# Editing a minibinder against a TusE/DsrC/DsvC sulfur relay protein

The target is a TusE/DsrC/DsvC family sulfur relay protein from Maridesulfovibrio.

Target sequence: MAQVEYEGKTFEVDEDGFLLKFEDWAPEWVDYVKESEGIKEISEEHQKVLDFLQDYYKKNGIAPMVRILSKITGYKLKHIYELFPSGPGKGACKMAGLPKPTGCV

Starting binder: SSFVSRAAFRRYQARARRVIELLERFRRAGGLSGARAVQLEAILDDFREFLREMRLAEPGEFTEEDMELQEELTDIAFEFLRRQ

Modelled complex:
């Protein structure tokens, strides 16, 4: 178990830096990930993606597949990569406090 | 949008595998670090997820609109490679 301290708050993270428990998510987590990703500002478009990811996770217990994210937000995948340089999984899902996306292996 | 034919579905699968192979060869050649390496892994992860989705489905379950996402991924991958 690892910890991240940001602006007086401590977050427990997994070995890949994802938030360990979704319930510990707070706005300060967004700011932490934004700075670590080099994103200058969280726009309304960023927030739309984050809100969708959190709502989807609350309803389904898993992160959406990239295809579903693109379809529902209406954003082309290229635009999602522009918003989140580390991509939908390591970027957007991480900032939303979701666990690392799991695929079939 | 209409459903993709069996032949088109197989062509998309083959193309995805070839793009993954190109990205993996590029990674093995070295020279990436930091944010660039993370971006490469993200593109690979998305391609592998899409290919896994196709493997678990029947050809008639995918529309041409669904394949447009793979075309976007392909464009992202080649744009990434071109910028290196």
């Amino acid at each position: 178990m690892a910890q991240v301290e940001y602006e007086g708050k401590t977050f427990e993270v997994d070995e890949d830096g994802f938030l360990l428990k979704f319930e510990d998510w707070a706005p300060e987590w967004v700011d932490y990930v934004k700075e670590s990703e080099g994103i200058k500002e969280i726009s309304e478009e960023h927030q739309k993606v984050l809100d969708f990811l959190q709502d989807y996770y609350k309803k389904n217990g898993i992160a959406p597949m990239v295809r579903i994210l693109s379809k529902i937000t209406g954003y082309k995948l290229k635009h999602i990569y522009e918003l989140f340089p580390s991509g939908p999984g390591k970027g957007a899902c991480k900032m939303a406090g979701l666990p690392k996306p799991t695929g079939c292996v | 949008s209409s459903f993709v034919s069996r032949a088109a579905f197989r062509r998309y699968q083959a193309r995805a595998r070839r793009v993954i192979e190109l990205l993996e060869r590029f990674r093995r050649a070295g020279g990436l670090s930091g944010a660039r390496a993370v971006q490469l892994e993200a593109i690979l992860d998305d391609f592998r997820e899409f290919l896994r989705e196709m493997r678990l489905a029947e050809p008639g379950e995918f529309t041409e609109e669904d394949m447009e996402l793979q075309e976007e991924l392909t464009d992202i991958a080649f744009e990434f490679l071109r910028r290196q």

Every structure and effect on binding below is computed from a prediction of the interface, not measured.

## 1. What does V38N/L73A do to the starting binder?

Result: Predicted affinity is higher, and this variant becomes the baseline.

On binder helix 2, V38 rests against target S86, while the polar asparagine only grazes it. On helix 3, alanine gives up most of leucine's contact with target L77. Binder L69 gains contact with target V66, and binder D46 leaves target P88. These contacts don't readily explain the gain.

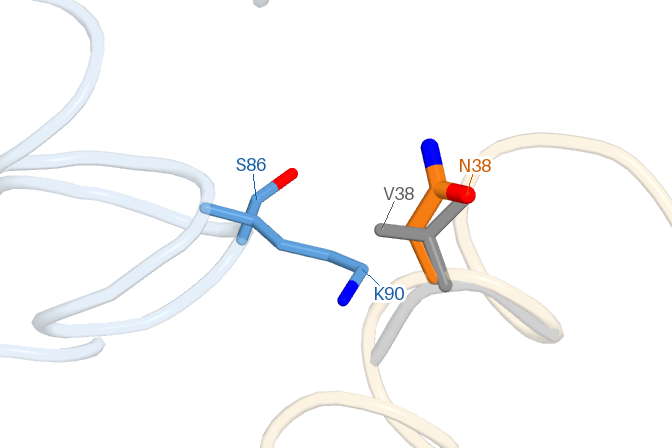
V38N near target S86 and K90, with the old side chain gray, the new one orange and target residues blue. The close-ups each come from a single predicted structure, whose polar contacts are dashed; the text goes by what most predictions agree on, which may be fewer bonds.

## 2. How does A8E/N38A/E53D/A73L compare?

Result: Predicted affinity is much lower, so the baseline stays.

Leucine at 73 restores packing on target L77, and the shorter D53 keeps the contact with target M65 and salt bridge to target R67. Positions 8 and 38 contribute little before or after. However, binder I43 loses its backbone hydrogen bond to target Y81, and binder E49 slips off target V66, suggesting that helix 2 sits less well.

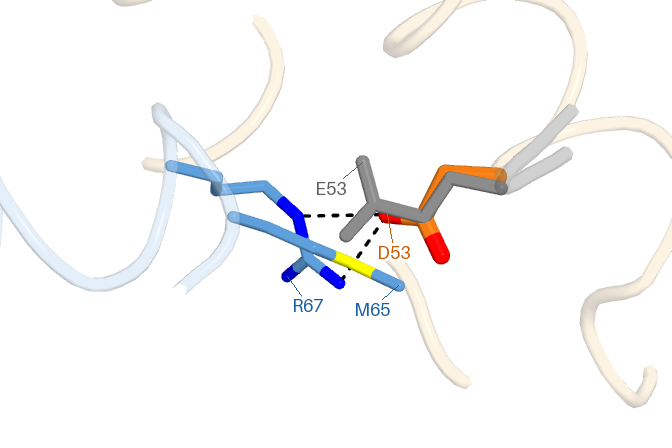
E53D beside target M65 and R67.

## 3. What happens with N38G/E72D?

Result: The pair is predicted to impair binding and is dropped.

Binder E72 lies against target K76 and L77, forming a salt bridge with the former and a hydrogen bond to the latter's backbone. Aspartate keeps the charge but hardly reaches either. Glycine removes the light touch on target S86 and tends to destabilize helices, so either edit could be responsible.

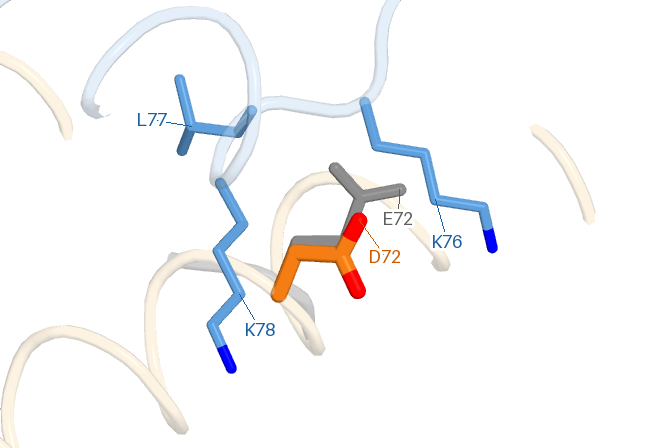
E72D with target K76, L77 and K78.

## 4. What is the effect of A42Y/R48I?

Result: A large predicted loss leaves the baseline unchanged.

The binder can no longer be placed on the target with confidence, so there are no new contacts to read. In the baseline, binder A42 sits against target Y81, while R48 has no lasting partner. Crowding by the bulky tyrosine is a plausible cause, though it isn't tested alone.

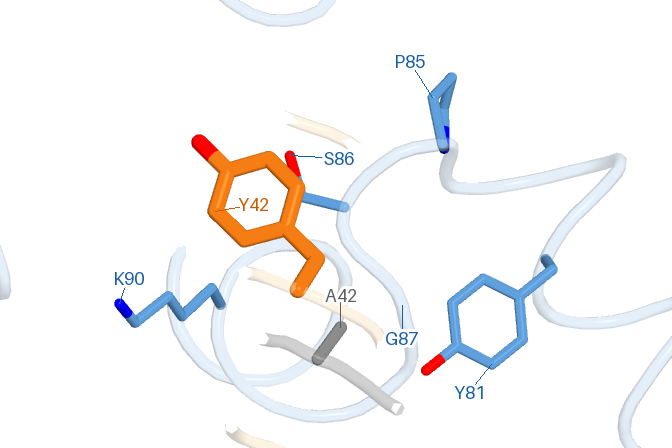
A42Y near target Y81, P85, S86, G87 and K90.

## 5. How does R17L/A42N/I43L/L44M fare?

Result: Predicted affinity is lower, and the edits are set aside.

Asparagine at 42 reaches further than alanine, touching target G87 and P88 and hydrogen bonding to Y81 and the backbone of G89 and K90. Yet the bonds from the binder backbone at 42 and 43 to target Y81 disappear, as does binder E49's packing on target V66. Those losses may outweigh the additions. Positions 17 and 44 stay off the interface.

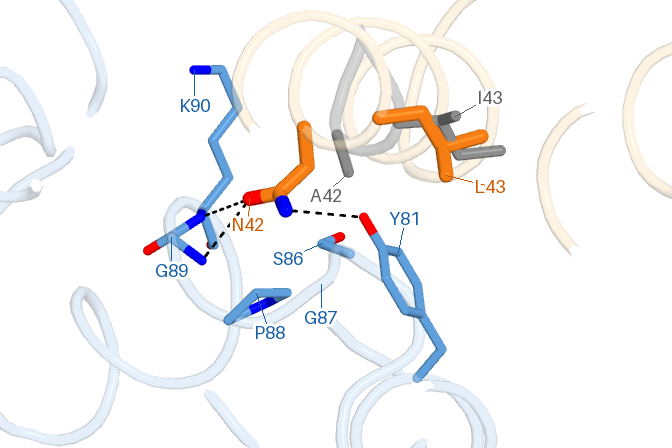
A42N/I43L beside target Y81 and the S86 to K90 stretch.

## 6. What does N38D/R52K change?

Result: This is a predicted loss, so the baseline holds.

Binder D38 brushes target S86 much as asparagine does. K52, like the arginine it replaces, only skims target G103, and now T102 too. Elsewhere, binder F50 meets target V66, but binder D45 loses its salt bridge to target K90. The contacts offer no clear cause.

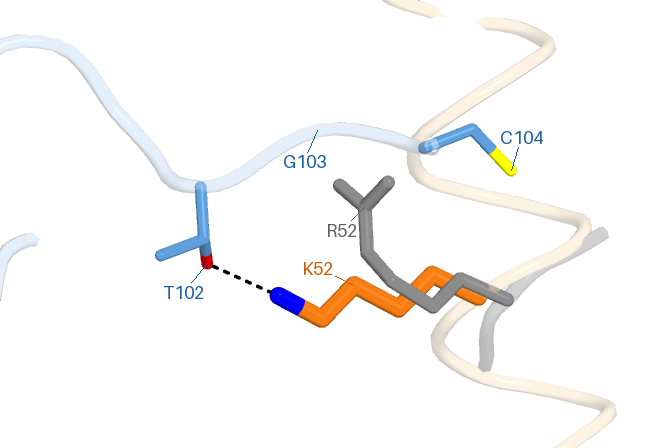
R52K near target T102, G103 and C104.

## 7. Where does A35V/A42D/E53A/E72D lead?

Result: The combination is predicted to improve binding and becomes the baseline.

Binder V35 reaches target E37 and P85, which alanine does not. D42 keeps its backbone bond to target Y81, nestles along G87 to K90, and hydrogen bonds to the backbone of G89 and K90. Backbone NH groups near a helix's start are classic partners for aspartate. Binder N38 now hydrogen bonds to target S86 and lies against K90.

Meanwhile, A53 gives up the salt bridge to target R67, and D72 largely withdraws from target K76 and L77. The new helix 2 contacts probably compensate, though no edit is isolated.

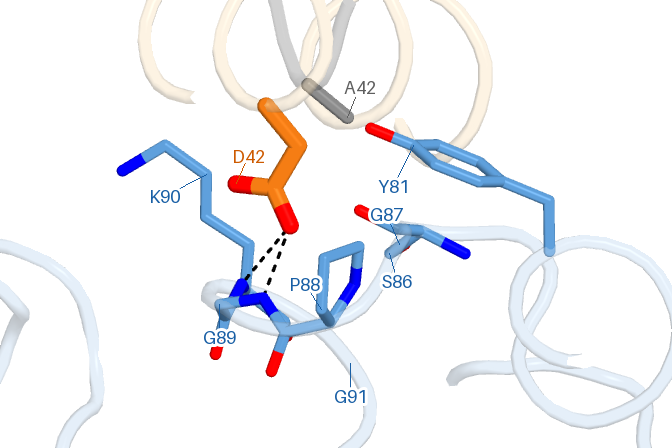
A42D with target Y81 and the S86 to G91 stretch.

## 8. What comes of E49A/I76F?

Result: Predicted affinity falls sharply, and neither edit is kept.

Alanine at 49 still touches target M65 but cannot make glutamate's hydrogen bond to the target V66 backbone. F76 contacts target L77, K78 and Y81, as isoleucine does. Binder D42 and I43 both lose their backbone bonds to Y81, perhaps because the larger ring or the missing bond at 49 shifts the fit.

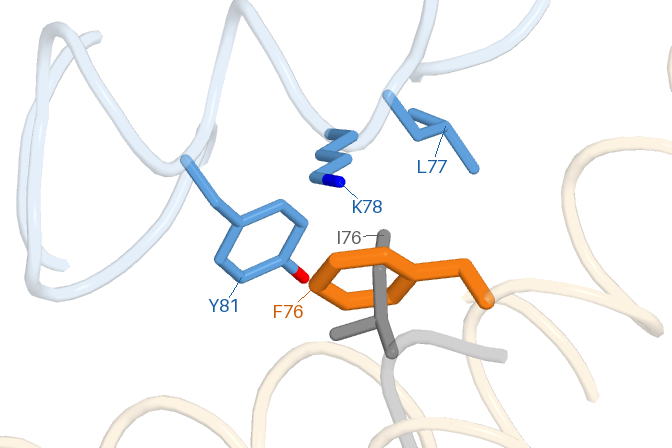
I76F against target L77, K78 and Y81.

## 9. How does V35L/E49D/D66E/I76V perform?

Result: A large predicted loss rules this variant out.

Binder D49, one carbon shorter than glutamate, leaves target M65 and V66 for G103. Binder E66 loses the salt bridge to target R67. L35 trades target E37 for S86, while V76 keeps isoleucine's partners. Binder D46 and the D42 backbone also stop hydrogen bonding to target Y81, so the damage looks widespread.

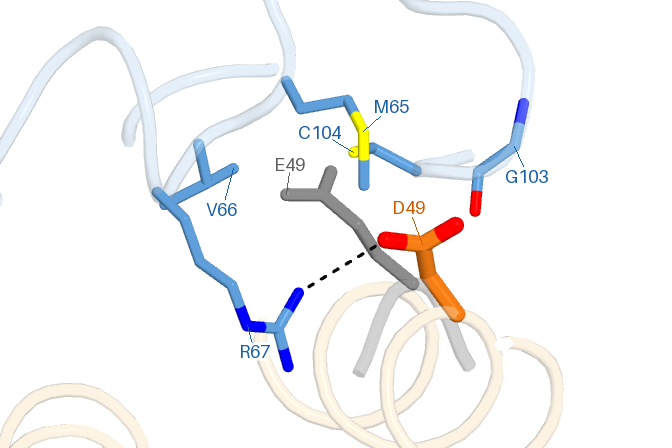
E49D with target M65, V66, R67, G103 and C104.

## 10. What about N38H/E49D/E65G/L69I?

Result: These edits are predicted to impair binding severely and are discarded.

Binder D49 again lacks the bond to the target V66 backbone, suggesting that charge cannot substitute for reach. H38 stays against target S86 and K90 but loses the S86 hydrogen bond. I69 keeps target R67 while swapping L77 for S70 and K71. Glycine at 65 removes a faint contact with target K71 and may loosen helix 3.

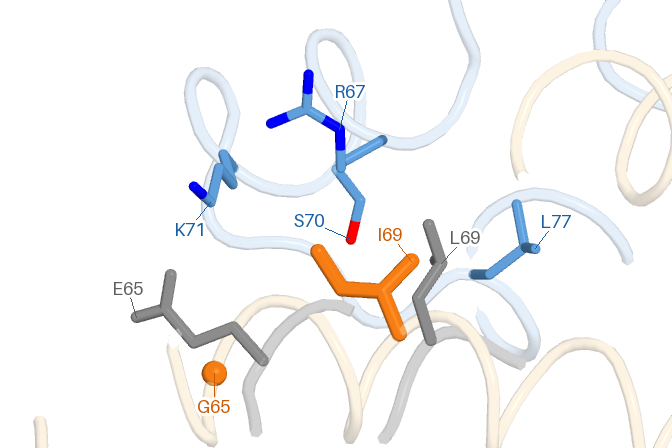
L69I/E65G near target R67, S70, K71 and L77.

## 11. What does N38D/E49M do?

Result: Predicted affinity is far lower, and the baseline remains.

Methionine at 49 is long enough to lie on target M65, but lacks the polar tip that bonds to the V66 backbone. Binder D38 loses the hydrogen bond to target S86 and puts a negative charge near target E37. Both the missing bonds and the repulsion could contribute.

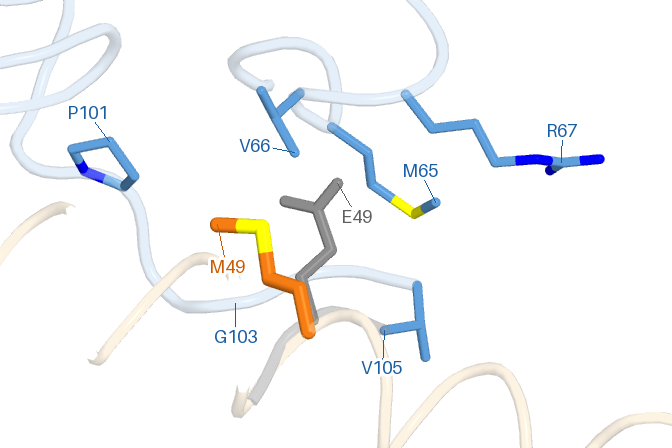
E49M with target M65, V66, R67 and G103.

## 12. How does R48N/L69T/A73L/I76T turn out?

Result: The predicted loss is large, so nothing carries forward.

Binder T69 keeps target R67 but leaves L77. T76 also leaves target L77, while staying on Y81 and hydrogen bonding to the K78 backbone. Position 48 remains out of contact. Binder L73 returns to target L77, and binder D42 and D45 gain salt bridges to target K90, but these apparently cannot replace the greasy side chains at 69 and 76.

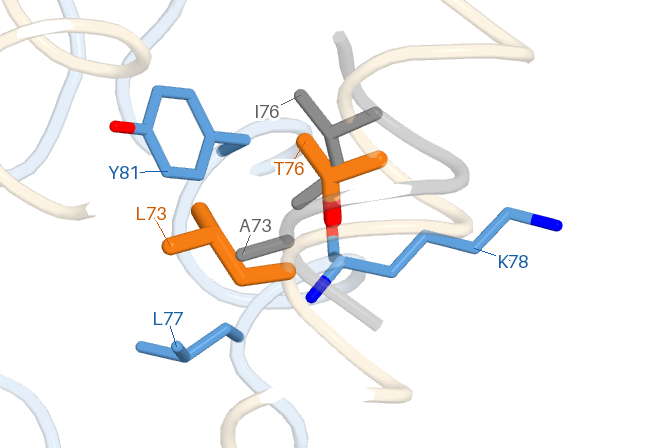
I76T/A73L beside target L77, K78 and Y81.

## 13. What is the outcome of R27A/Q39R?

Result: This is a predicted gain, and the variant takes over as baseline.

Binder Q39 touches target P85 and hydrogen bonds to its backbone. The longer arginine keeps that bond, adds one to the target Y81 backbone, and lies against Y81 and S86. Its guanidinium group is well suited to bridging backbone carbonyls. Position 27 has no steady contact either way, making R39 the likelier contributor.

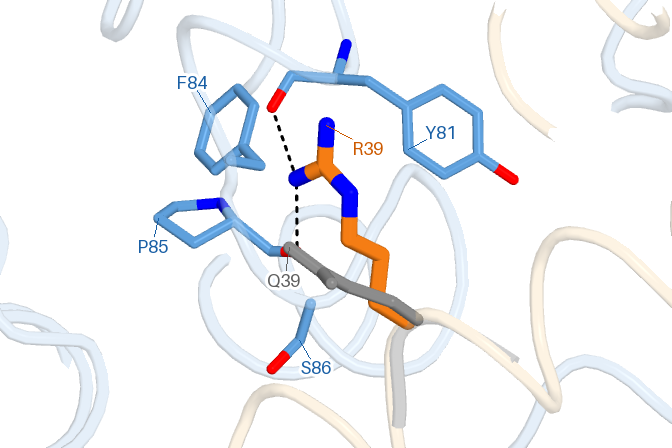
Q39R with target Y81, F84, P85 and S86.

## 14. What follows from N38S/R39W?

Result: Predicted affinity drops steeply, and the baseline stands.

The variant has no reliable modelled position on the target. The edits replace the binder side chains that bond to target S86 and the backbone of Y81 and P85. Rigid, bulky tryptophan is unlikely to reproduce arginine's bridge, though the serine's share can't be separated here.

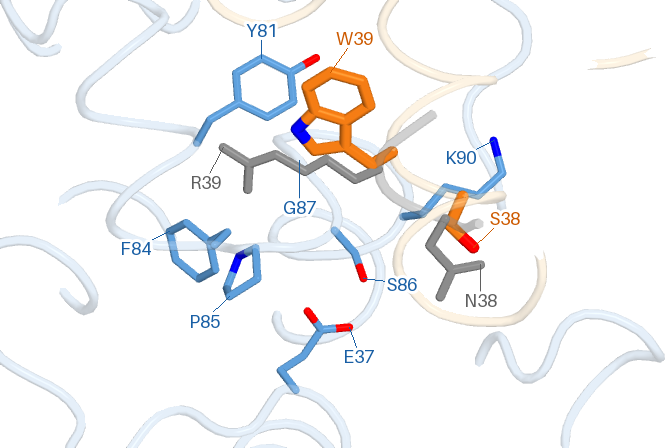
R39W/N38S near target E37, Y81, P85, S86 and K90.

## 15. How does N38A/D42A measure up?

Result: The pair is predicted to impair binding greatly and is not kept.

Binder A42 retains its contact and backbone bond with target Y81 but loses the whole G87 to K90 stretch. A38 scarcely meets target S86. Nearby, binder V35 leaves target E37 and P85, and binder R39 loses its bond to the Y81 backbone. This suggests that these helix 2 contacts support one another.

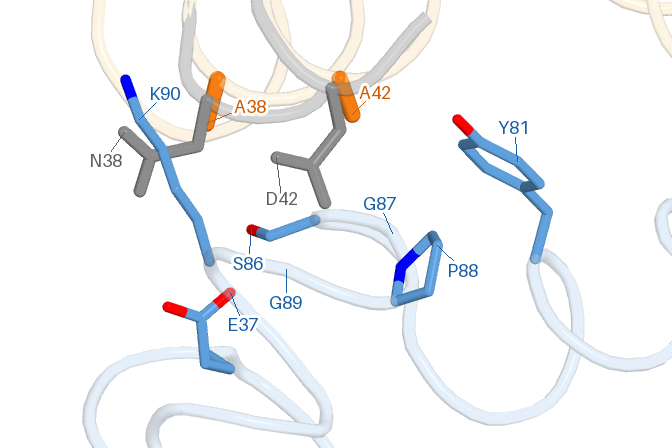
D42A/N38A beside target Y81 and the S86 to K90 stretch.

## 16. What does E49Q/E79P bring?

Result: Predicted affinity is about the same, so the baseline is retained.

Glutamine matches glutamate's length, keeps the contact with target M65 and the bond to the V66 backbone, and also packs against V66. Reach and a polar tip therefore seem more important at 49 than charge. Proline at 79 gives up only a glancing contact with target K78.

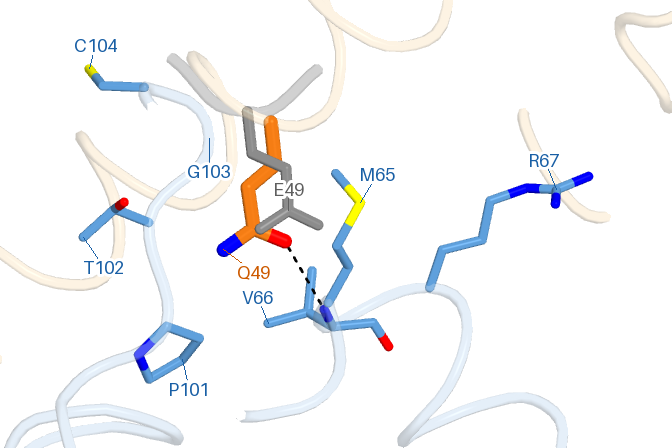
E49Q with target M65, V66, R67 and G103.

## 17. What happens with N38S/D46A/E49Q/E79D?

Result: Predicted binding is essentially unchanged, and the baseline stays.

Binder Q49 again bonds to the target V66 backbone. S38 loses the bond to target S86, A46 loses the bond to target Y81, and D79 has no steady partner. The binder backbone bonds to Y81 also go, although binder D42 gains a side-chain bond to it, which may compensate. Serine's tolerance here points to tryptophan as the likelier problem in variant 14.

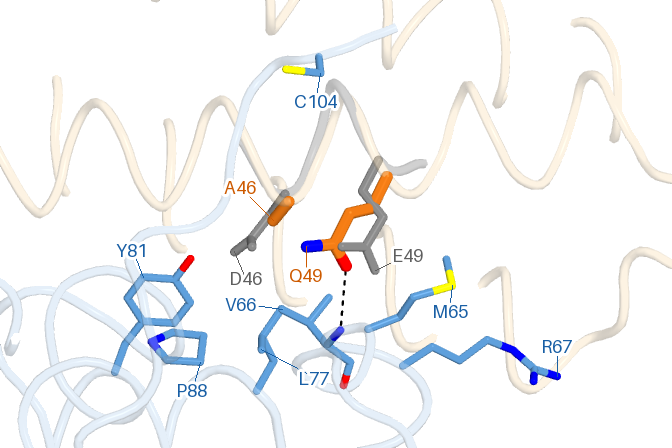
E49Q/D46A near target M65, V66, Y81 and P88.

## The best design and what the target wants

Variant 13 is the best overall, with much higher predicted affinity than the start. It carries R27A/A35V/V38N/Q39R/A42D/E53A/E72D/L73A.

Final binder: SSFVSRAAFRRYQARARRVIELLERFARAGGLSGVRANRLEDILDDFREFLRAMRLAEPGEFTEEDMELQEDATDIAFEFLRRQ

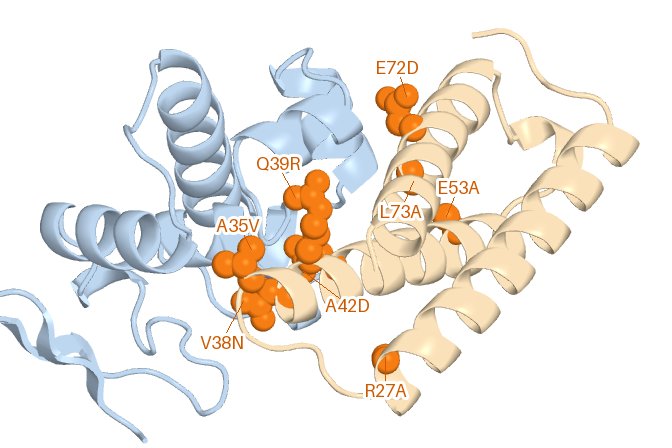
The final complex, with the target pale blue, the binder pale orange and side chains that differ from the start as orange spheres.

Because edits always come in groups, individual preferences are inferences. On binder helix 2, the predictions favor polar side chains that reach the target's backbone: arginine at 39 for target Y81 and P85, aspartate at 42 for G89 and K90, and glutamate or glutamine at 49 for V66. Around them, binder V35 meets target P85, binder I43 rests on target Y81, and a small, uncharged polar residue at 38 suits target S86.

On helix 3, they favor leucine at 69 and isoleucine at 76 against target L77, with alanine at 73 and binder D66 pairing with target R67. The salt bridges from binder positions 45, 53 and 72 appear dispensable, and position 79 seems tolerant.

The predictions disfavor variants with bulky aromatics at 39, 42 or 76, a negative charge at 38, a shorter or nonpolar side chain at 49, or smaller residues at 76.